Designing a minibinder against a DUF1636 protein

A phenylalanine on one of the target's helices sat in the middle of this binding site, with an arginine on one side and a histidine on the other. The target was a DUF1636 domain-containing protein from Rhodobacterales, and the binder was an 84-residue minibinder.

Target sequence: MTNTPELRLLVCSTCRRECGSALEEAARVQVALAAAGIMAQVGEFACFGGCETPISIAVQAEGRASYVFSDLPPDWPEGDIAAFCRLYLDTPAGWIEDARPAGEIRFHLRARVPSLTKCD

Starting binder: GSHRRTARRLHRIMLKMGRKAYRAGIELEYNPAFIYNDLEQDPYNEELRERFVEAGREIYEKFGKKASKEDAEELLRLIDAFAN

Computed backbone of the complex, before any changes:
């Protein structure tokens, strides 16, 4: 009965953009995640601290590692983000050791932090 | 220190060239951003250092001739500096 998202994806709202907006990016990735069959909460968040390498996004879920990606172009590849998210959900504790299925996004990892409790 | 600065510079050029190689349809086995993130947490891990060098060499071997001469030469210089 509950409509509980499997993950949350946050788009940095204050990152400088030459074109587009965080709102447009969030809408695009929401569509891509839904097409991949992923129930996600997509939102905006002010500043991840990566002002020198805009654009940034973050992915997190309960019991899983948190990932921050940065230096994304305005037309960042939401399809590759969706592929990352599928891999993330299919990987124990979200700790991905082989990111090749995530395509171009694998070149944009800024940071990741393990979960406090590493769930299966 | 200069060792951390070399690693950071190598990381940046590898990401720049790696993305271009990927967009050009070149398959890369290594994931330099992930290796670098792990190396930042364990900088003296010999296996991680070796893997980072291998990732840089892969990019140079597969994409170096298609990249600008300046980028290819800088990548090679930084690989050598980091490995030694």
């Amino acid at each position: 009965m509950t409509n509980t998202p499997e993950l949350r994806l946050l788009v940095c709202s204050t990152c400088r953009r030459e074109c587009g907006s965080a709102l447009e990016e969030a809408a695009r990735v929401q569509v891509a995640l839904a097409a991949a069959g992923i129930m996600a909460q997509v939102g905006e968040f002010a500043c991840f601290g990566g002002c020198e390498t805009p654009i940034s996004i973050a992915v997190q879920a309960e019991g899983r590692a948190s990932y921050v990606f940065s230096d994304l172009p305005p037309d960042w590849p939401e399809g590759d983000i969706a592929a990352f998210c599928r891999l993330y959900l299919d990987t124990p504790a979200g700790w991905i050791e082989d990111a090749r299925p995530a395509g171009e996004i694998r070149f944009h990892l800024r940071a990741r932090v393990p979960s406090l409790t590493k769930c299966d | 220190g200069s060792h951390r600065r070399t690693a950071r510079r190598l990381h940046r050029i590898m990401l720049k060239m790696g993305r271009k190689a990927y967009r050009a349809g070149i398959e890369l086995e290594y994931n330099p951003a992930f290796i670098y993130n792990d190396l930042e947490q364990d900088p003296y891990n010999e296996e991680l250092r070796e893997r980072f060098v291998e990732a840089g060499r892969e990019i140079y071997e597969k994409f170096g001739k298609k990249a600008s001469k300046e980028d290819a030469e800088e990548l090679l210089r930084l690989i050598d500096a980091f490995a030694n």

That phenylalanine was the target's Phe107. The binder's first helix, the following loop and the start of its second helix wrapped around it, while the binder's Phe34 reached a neighboring patch. Each design was made from the best one so far, the parent, and compared with it. Nothing was measured in a lab: every structure and every effect came from a prediction model.

The first design put valine in place of Asn37, in the binder's second helix, for a predicted gain. Asparagine had rested against the target's Leu109, and valine reached Arg110 and Ala111 as well. A compact, nonpolar side chain probably suited this stretch better than an amide. This design became the parent.

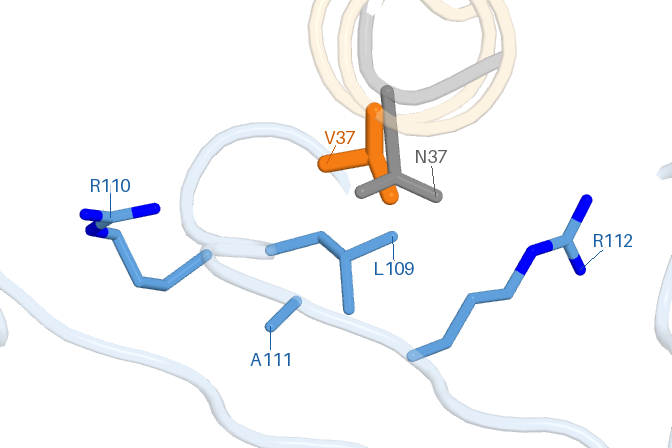
Valine in place of Asn37 near the target's Leu109, Arg110 and Ala111, with the old side chain gray, the new one orange and target residues blue. In every panel, a dashed line is a polar contact in that particular model; the text goes by what most predictions agree on, which may be fewer bonds.

Isoleucine in place of Phe34, in the same helix, was predicted to diminish binding. The ring had touched the target's Tyr67, Ala99, Arg106 and Leu109, but isoleucine kept only Leu109. Being hydrophobic was apparently not enough without the ring's breadth and reach.

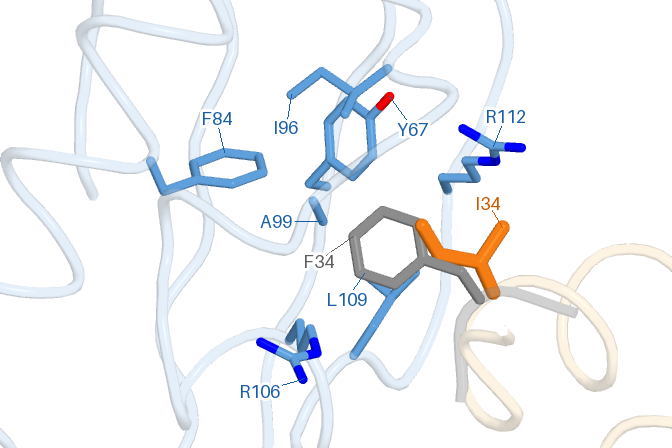
Isoleucine in place of Phe34, with the target's Tyr67, Ala99, Arg106 and Leu109.

With valine in place of both Leu15, in the first helix, and Leu28, in the loop, predicted binding was about unchanged. Position 15 still grazed the target's Phe107, and position 28 still leaned on it. The binder's Glu27 gained a salt bridge to the target's Arg106, with no net benefit, and the parent was kept.

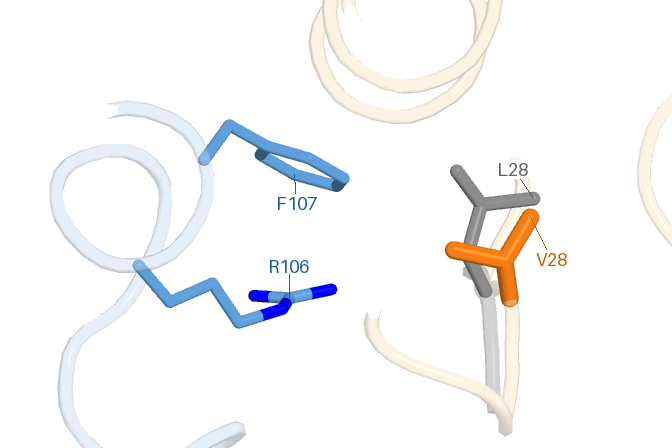
Valine in place of Leu28, with the target's Arg106 and Phe107.

Glutamine in place of the loop's Glu29 made little predicted difference. Glutamate had only brushed the target's Arg100, whereas glutamine formed a hydrogen bond with it. A bond at the edge of an interface competes with water, which may explain why it added so little. The substitution was not kept.

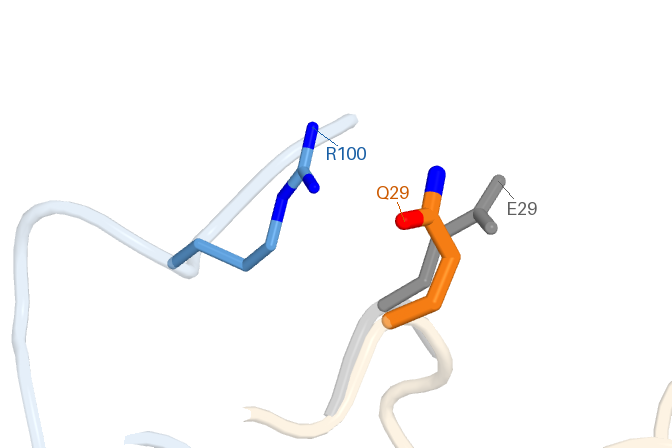
Glutamine in place of Glu29, with the target's Arg100.

Phenylalanine in place of Tyr22, in the first helix, was predicted to destabilize the complex. Both rings lay against the target's Gly103, Glu104 and Phe107, so the contacts did not explain the loss. The missing hydroxyl suggested that some polarity was useful here.

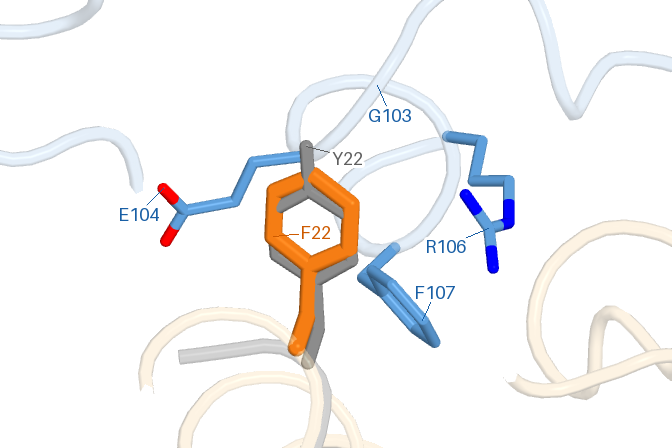
Phenylalanine in place of Tyr22, with the target's Gly103, Glu104 and Phe107.

Tryptophan in place of Ala33, early in the second helix, brought a large predicted loss. Alanine had sat against the target's Phe107. Tryptophan reached into the patch around Tyr67, Phe69, Phe84 and Ile96 and bonded to the backbone of Arg106, but the binder shifted. Its Leu28 and Pro32 left Phe107, and its Asn31 left Arg106. The big ring seemed to win its contacts at the expense of the original fit.

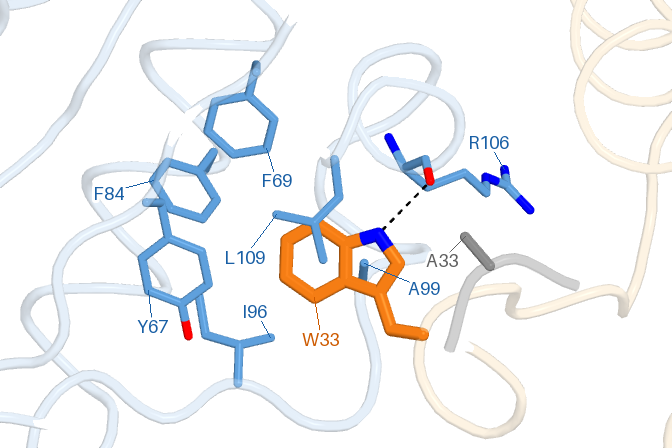
Tryptophan in place of Ala33, with the old binder laid onto the new pose and the target's Tyr67, Phe69, Phe84 and Ile96.

A design with glutamine in place of both Arg19 and Asp38 was far less likely to bind, by the model. In the first helix, Arg19 had lain along the target's Phe107 and His108, and in the second, Asp38 had formed a salt bridge with Arg112. With both charges gone, the binder could not be placed reliably, and either substitution could have been responsible.

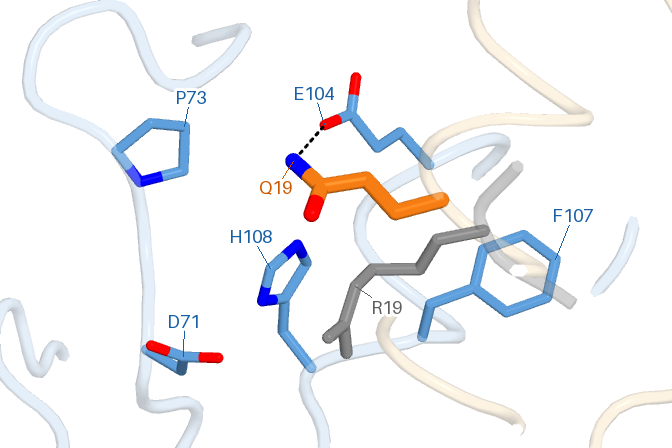
Glutamine in place of Arg19, with the target's Asp71, Phe107 and His108.

Histidine in place of Asn31, together with proline in place of Glu40, was predicted to destabilize the complex greatly. The loop's asparagine had rested on the target's Arg106, while histidine merely skimmed Arg100. Position 40 lost its faint contact with Arg110, and the binder's Ala33 and Phe34 came away from Phe107 and Arg106, respectively. Proline may have disturbed the second helix, but its effect could not be separated from histidine's.

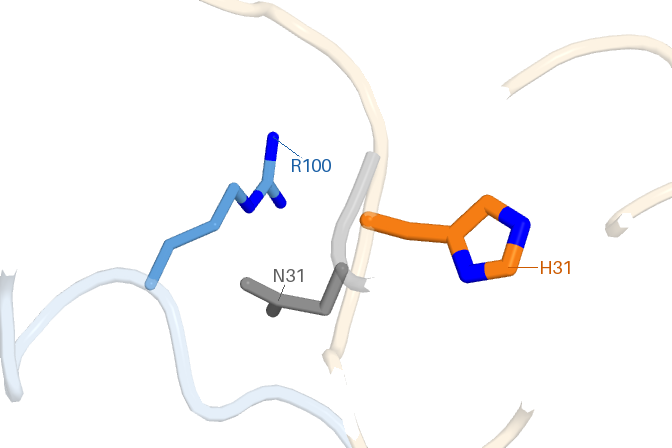
Histidine in place of Asn31, with the old binder laid onto the new pose and the target's Arg100.

Phenylalanine in place of Leu15 and arginine in place of Tyr22 sharply reduced predicted binding. The new ring went beyond leucine's light touch on the target's Phe107 to meet Asp71 and His108 too. Arg22 gave up Gly103 and formed a salt bridge with Glu104, while the binder's Arg23 lost its own bridge to that residue and Arg19 left Phe107. The new contacts appeared to displace existing ones.

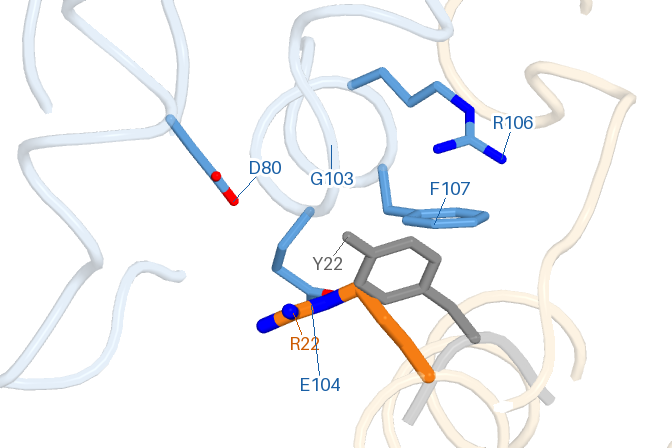
Arginine in place of Tyr22, with the target's Gly103, Glu104 and Phe107.

Proline in place of Phe34 gave a large predicted loss, and the model found no convincing arrangement for the complex. Proline removed the ring that had spanned the target's Tyr67, Ala99, Arg106 and Leu109, and it may also have strained the helix backbone.

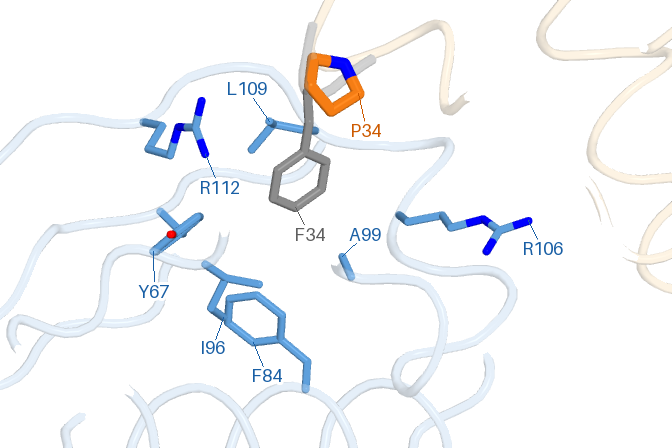
Proline in place of Phe34, with the target's Tyr67, Ala99, Arg106 and Leu109.

Alanine in place of Gly18 and lysine in place of Ala24, both in the first helix, were together predicted to boost binding. Glycine had hardly reached the target's Phe107, but alanine's methyl group settled against it, and the binder's Asn31 now touched it too. Position 24 made no lasting target contact before or after. Alanine, which also favors helices, was the likelier contributor, though neither was tested alone. Both passed into the new parent.

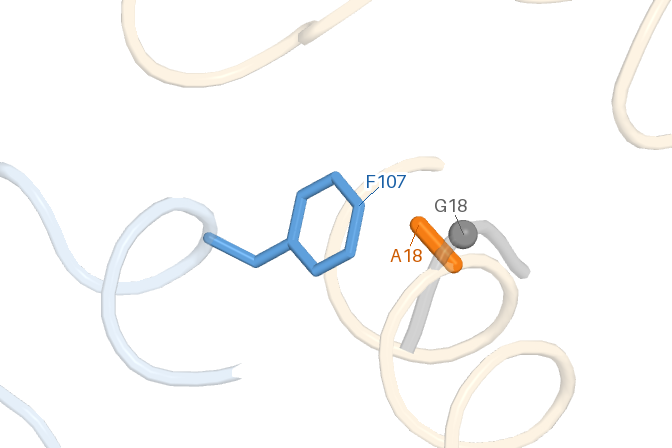
Alanine in place of Gly18, with the target's Phe107.

Lysine in place of Asn31 was predicted to diminish binding severely. Asparagine had nestled against the target's Arg106 and Phe107, whereas lysine lay against Glu97. The binder's Arg19 also lost its salt bridge to Asp71, and Arg23 loosened against Glu104. A long, positive side chain was probably a poor fit beside Arg106, where the short, neutral amide had sat.

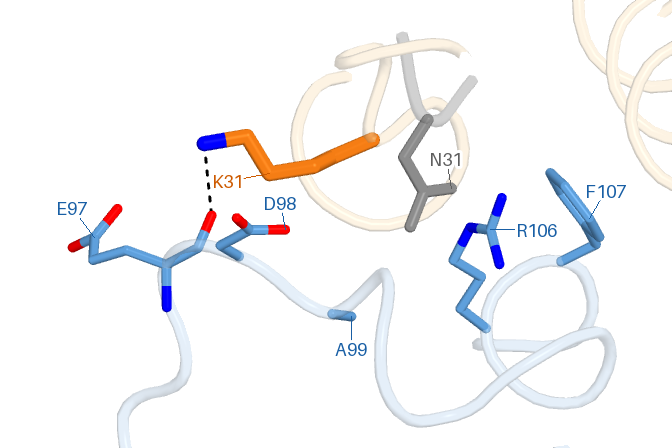
Lysine in place of Asn31, with the target's Glu97, Arg106 and Phe107.

With isoleucine in place of Ala18 and arginine in place of Ala33, predicted binding was reduced. Both still touched the target's Phe107, and arginine added contact with Leu109 and a hydrogen bond to its backbone. However, the binder's Arg19 lost Asp71 and His108. Extra bulk at either position may have nudged the first helix out of place.

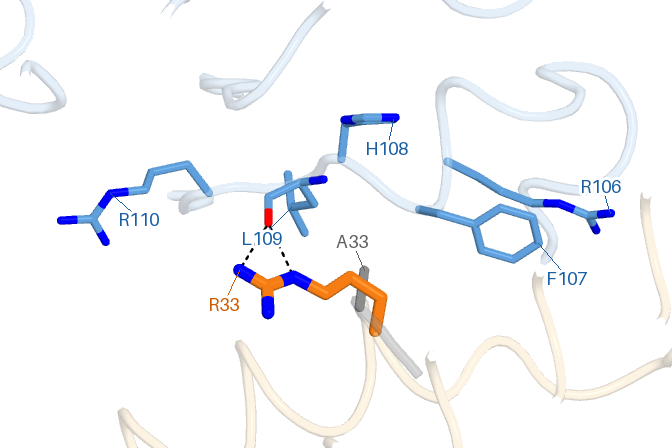
Arginine in place of Ala33, with the target's Phe107 and Leu109.

Isoleucine in place of Arg23, in the first helix, produced a predicted loss. Arginine had lain against the target's Glu104 and paired with its charge, while isoleucine made no stable contact. The binder's Leu28 also slipped off Phe107. A new salt bridge from the binder's Glu40 to the target's Arg110 evidently did not compensate.

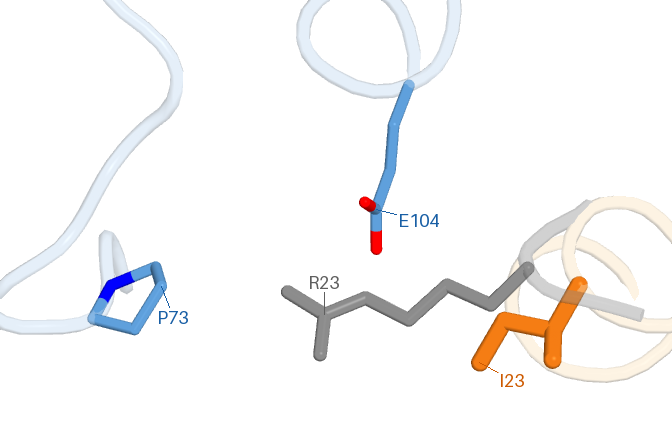
Isoleucine in place of Arg23, with the target's Pro73 and Glu104.

Serine in place of Ala33 left predicted binding essentially the same. It kept alanine's contact with the target's Phe107, touched Leu109 and formed hydrogen bonds to the backbone at Arg106 and Leu109, while the binder's Asn31 left Phe107. Small size seemed to matter more here than polarity. The parent kept its alanine.

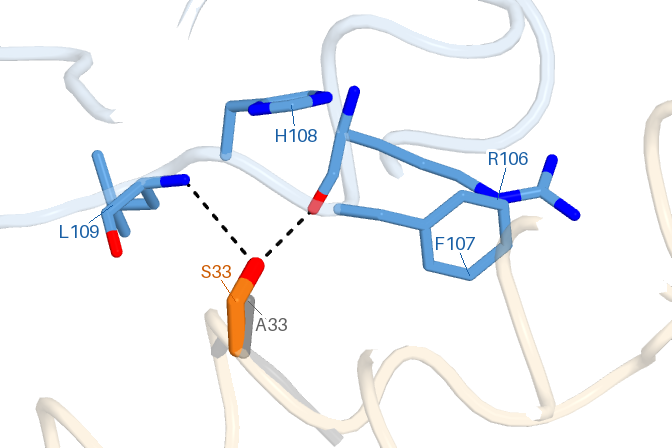
Serine in place of Ala33, with the target's Arg106, Phe107 and Leu109.

Aspartate in place of Arg19 made the design much less likely to bind, by the model. Arginine had formed a salt bridge with the target's Asp71, lain against Phe107 and His108, and hydrogen bonded to His108 and the backbone of Phe107. Aspartate kept a bond to His108 but brought its negative charge close to Glu104. Lost reach and charge repulsion probably both counted.

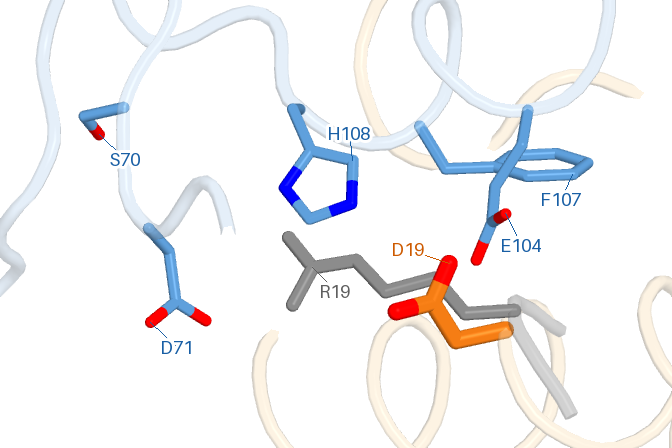
Aspartate in place of Arg19, with the target's Asp71, Glu104, Phe107 and His108.

Histidine in place of Tyr22, along with lysine in place of the loop's Tyr30, was predicted to stabilize the complex. Histidine preserved the contacts with the target's Gly103, Glu104 and Phe107 and added a hydrogen bond to the backbone of Glu104. Position 30 only grazed Phe107 either way. A benefit from a polar ring would fit the earlier loss with phenylalanine, although lysine may have contributed. The pair was carried forward.

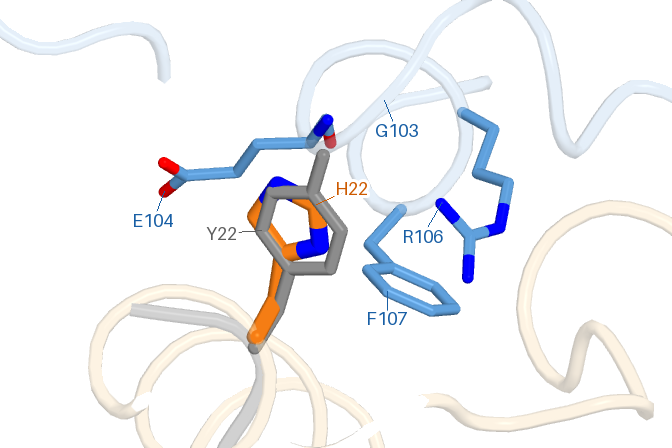
Histidine in place of Tyr22, with the target's Gly103, Glu104 and Phe107.

Proline in place of Ala18 and leucine in place of Ala33 led to a large predicted loss. Both alanines had touched the target's Phe107, and without them no dependable binding position emerged. Proline could have kinked the first helix, leucine could have crowded the interface, or both.

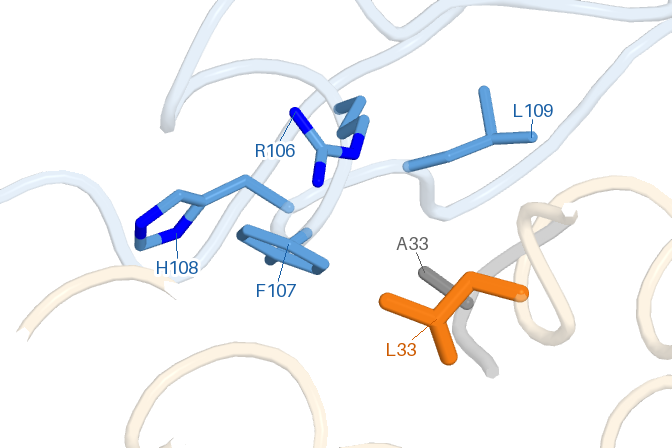
Leucine in place of Ala33, with the target's Arg106, Phe107 and Leu109.

With methionine in place of Ala33 and alanine in place of Phe34, predicted binding fell steeply, and the binder's placement was uncertain. The pair added bulk beside the target's Phe107 and removed the ring that had met Tyr67, Ala99, Arg106, Leu109 and Arg112. Earlier single substitutions gave reason to suspect both.

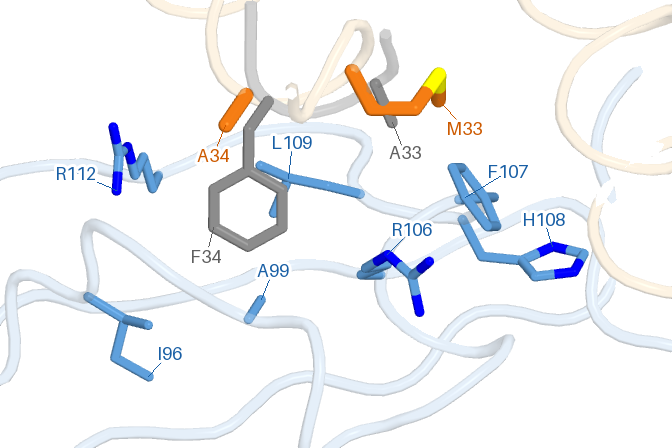
Methionine in place of Ala33 and alanine in place of Phe34, with the target's Ala99, Arg106, Phe107 and Leu109.

The best design overall carried Ala18, His22, Lys24, Lys30 and Val37. Its predicted binding was far better than the starting binder's, and its interface was modelled with confidence.

Final binder: GSHRRTARRLHRIMLKMARKAHRKGIELEKNPAFIYVDLEQDPYNEELRERFVEAGREIYEKFGKKASKEDAEELLRLIDAFAN

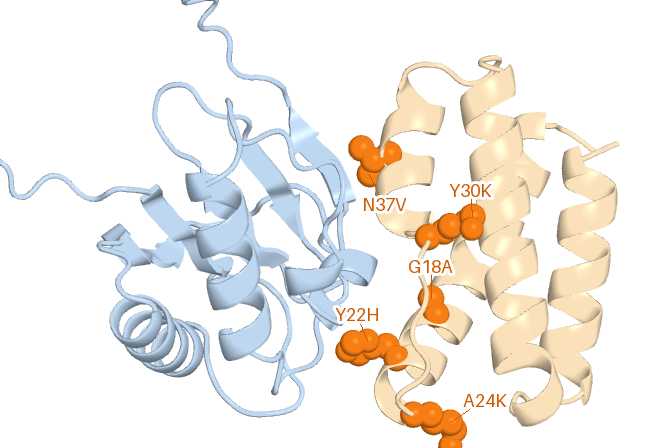
The whole final complex, with the target pale blue, the binder pale orange and the side chains that differ from the start as orange spheres.

For this target, the predictions favored a close fit around Phe107, built from the binder's Ala18, Leu28, Pro32 and a small residue, alanine or serine, at 33. They favored arginine at binder positions 19 and 23, facing the target's Asp71 and Glu104, and a polar ring at 22. Asparagine at 31 suited the spot beside the target's Arg106. In the second helix, the preferred residues were phenylalanine at 34, spanning the patch from Tyr67 to Leu109, and valine at 37, against Leu109 and Ala111. The binder's Asp38 paired with the target's Arg112, though its value was never isolated.

The predictions argued against bulk at 33, a smaller side chain at 34, lysine at 31, a negative charge at 19 and the loss of arginine at 23. Every design that added a proline to a helix also fared badly in the model. New contacts were no guarantee of a predicted gain, especially when existing ones gave way to make room.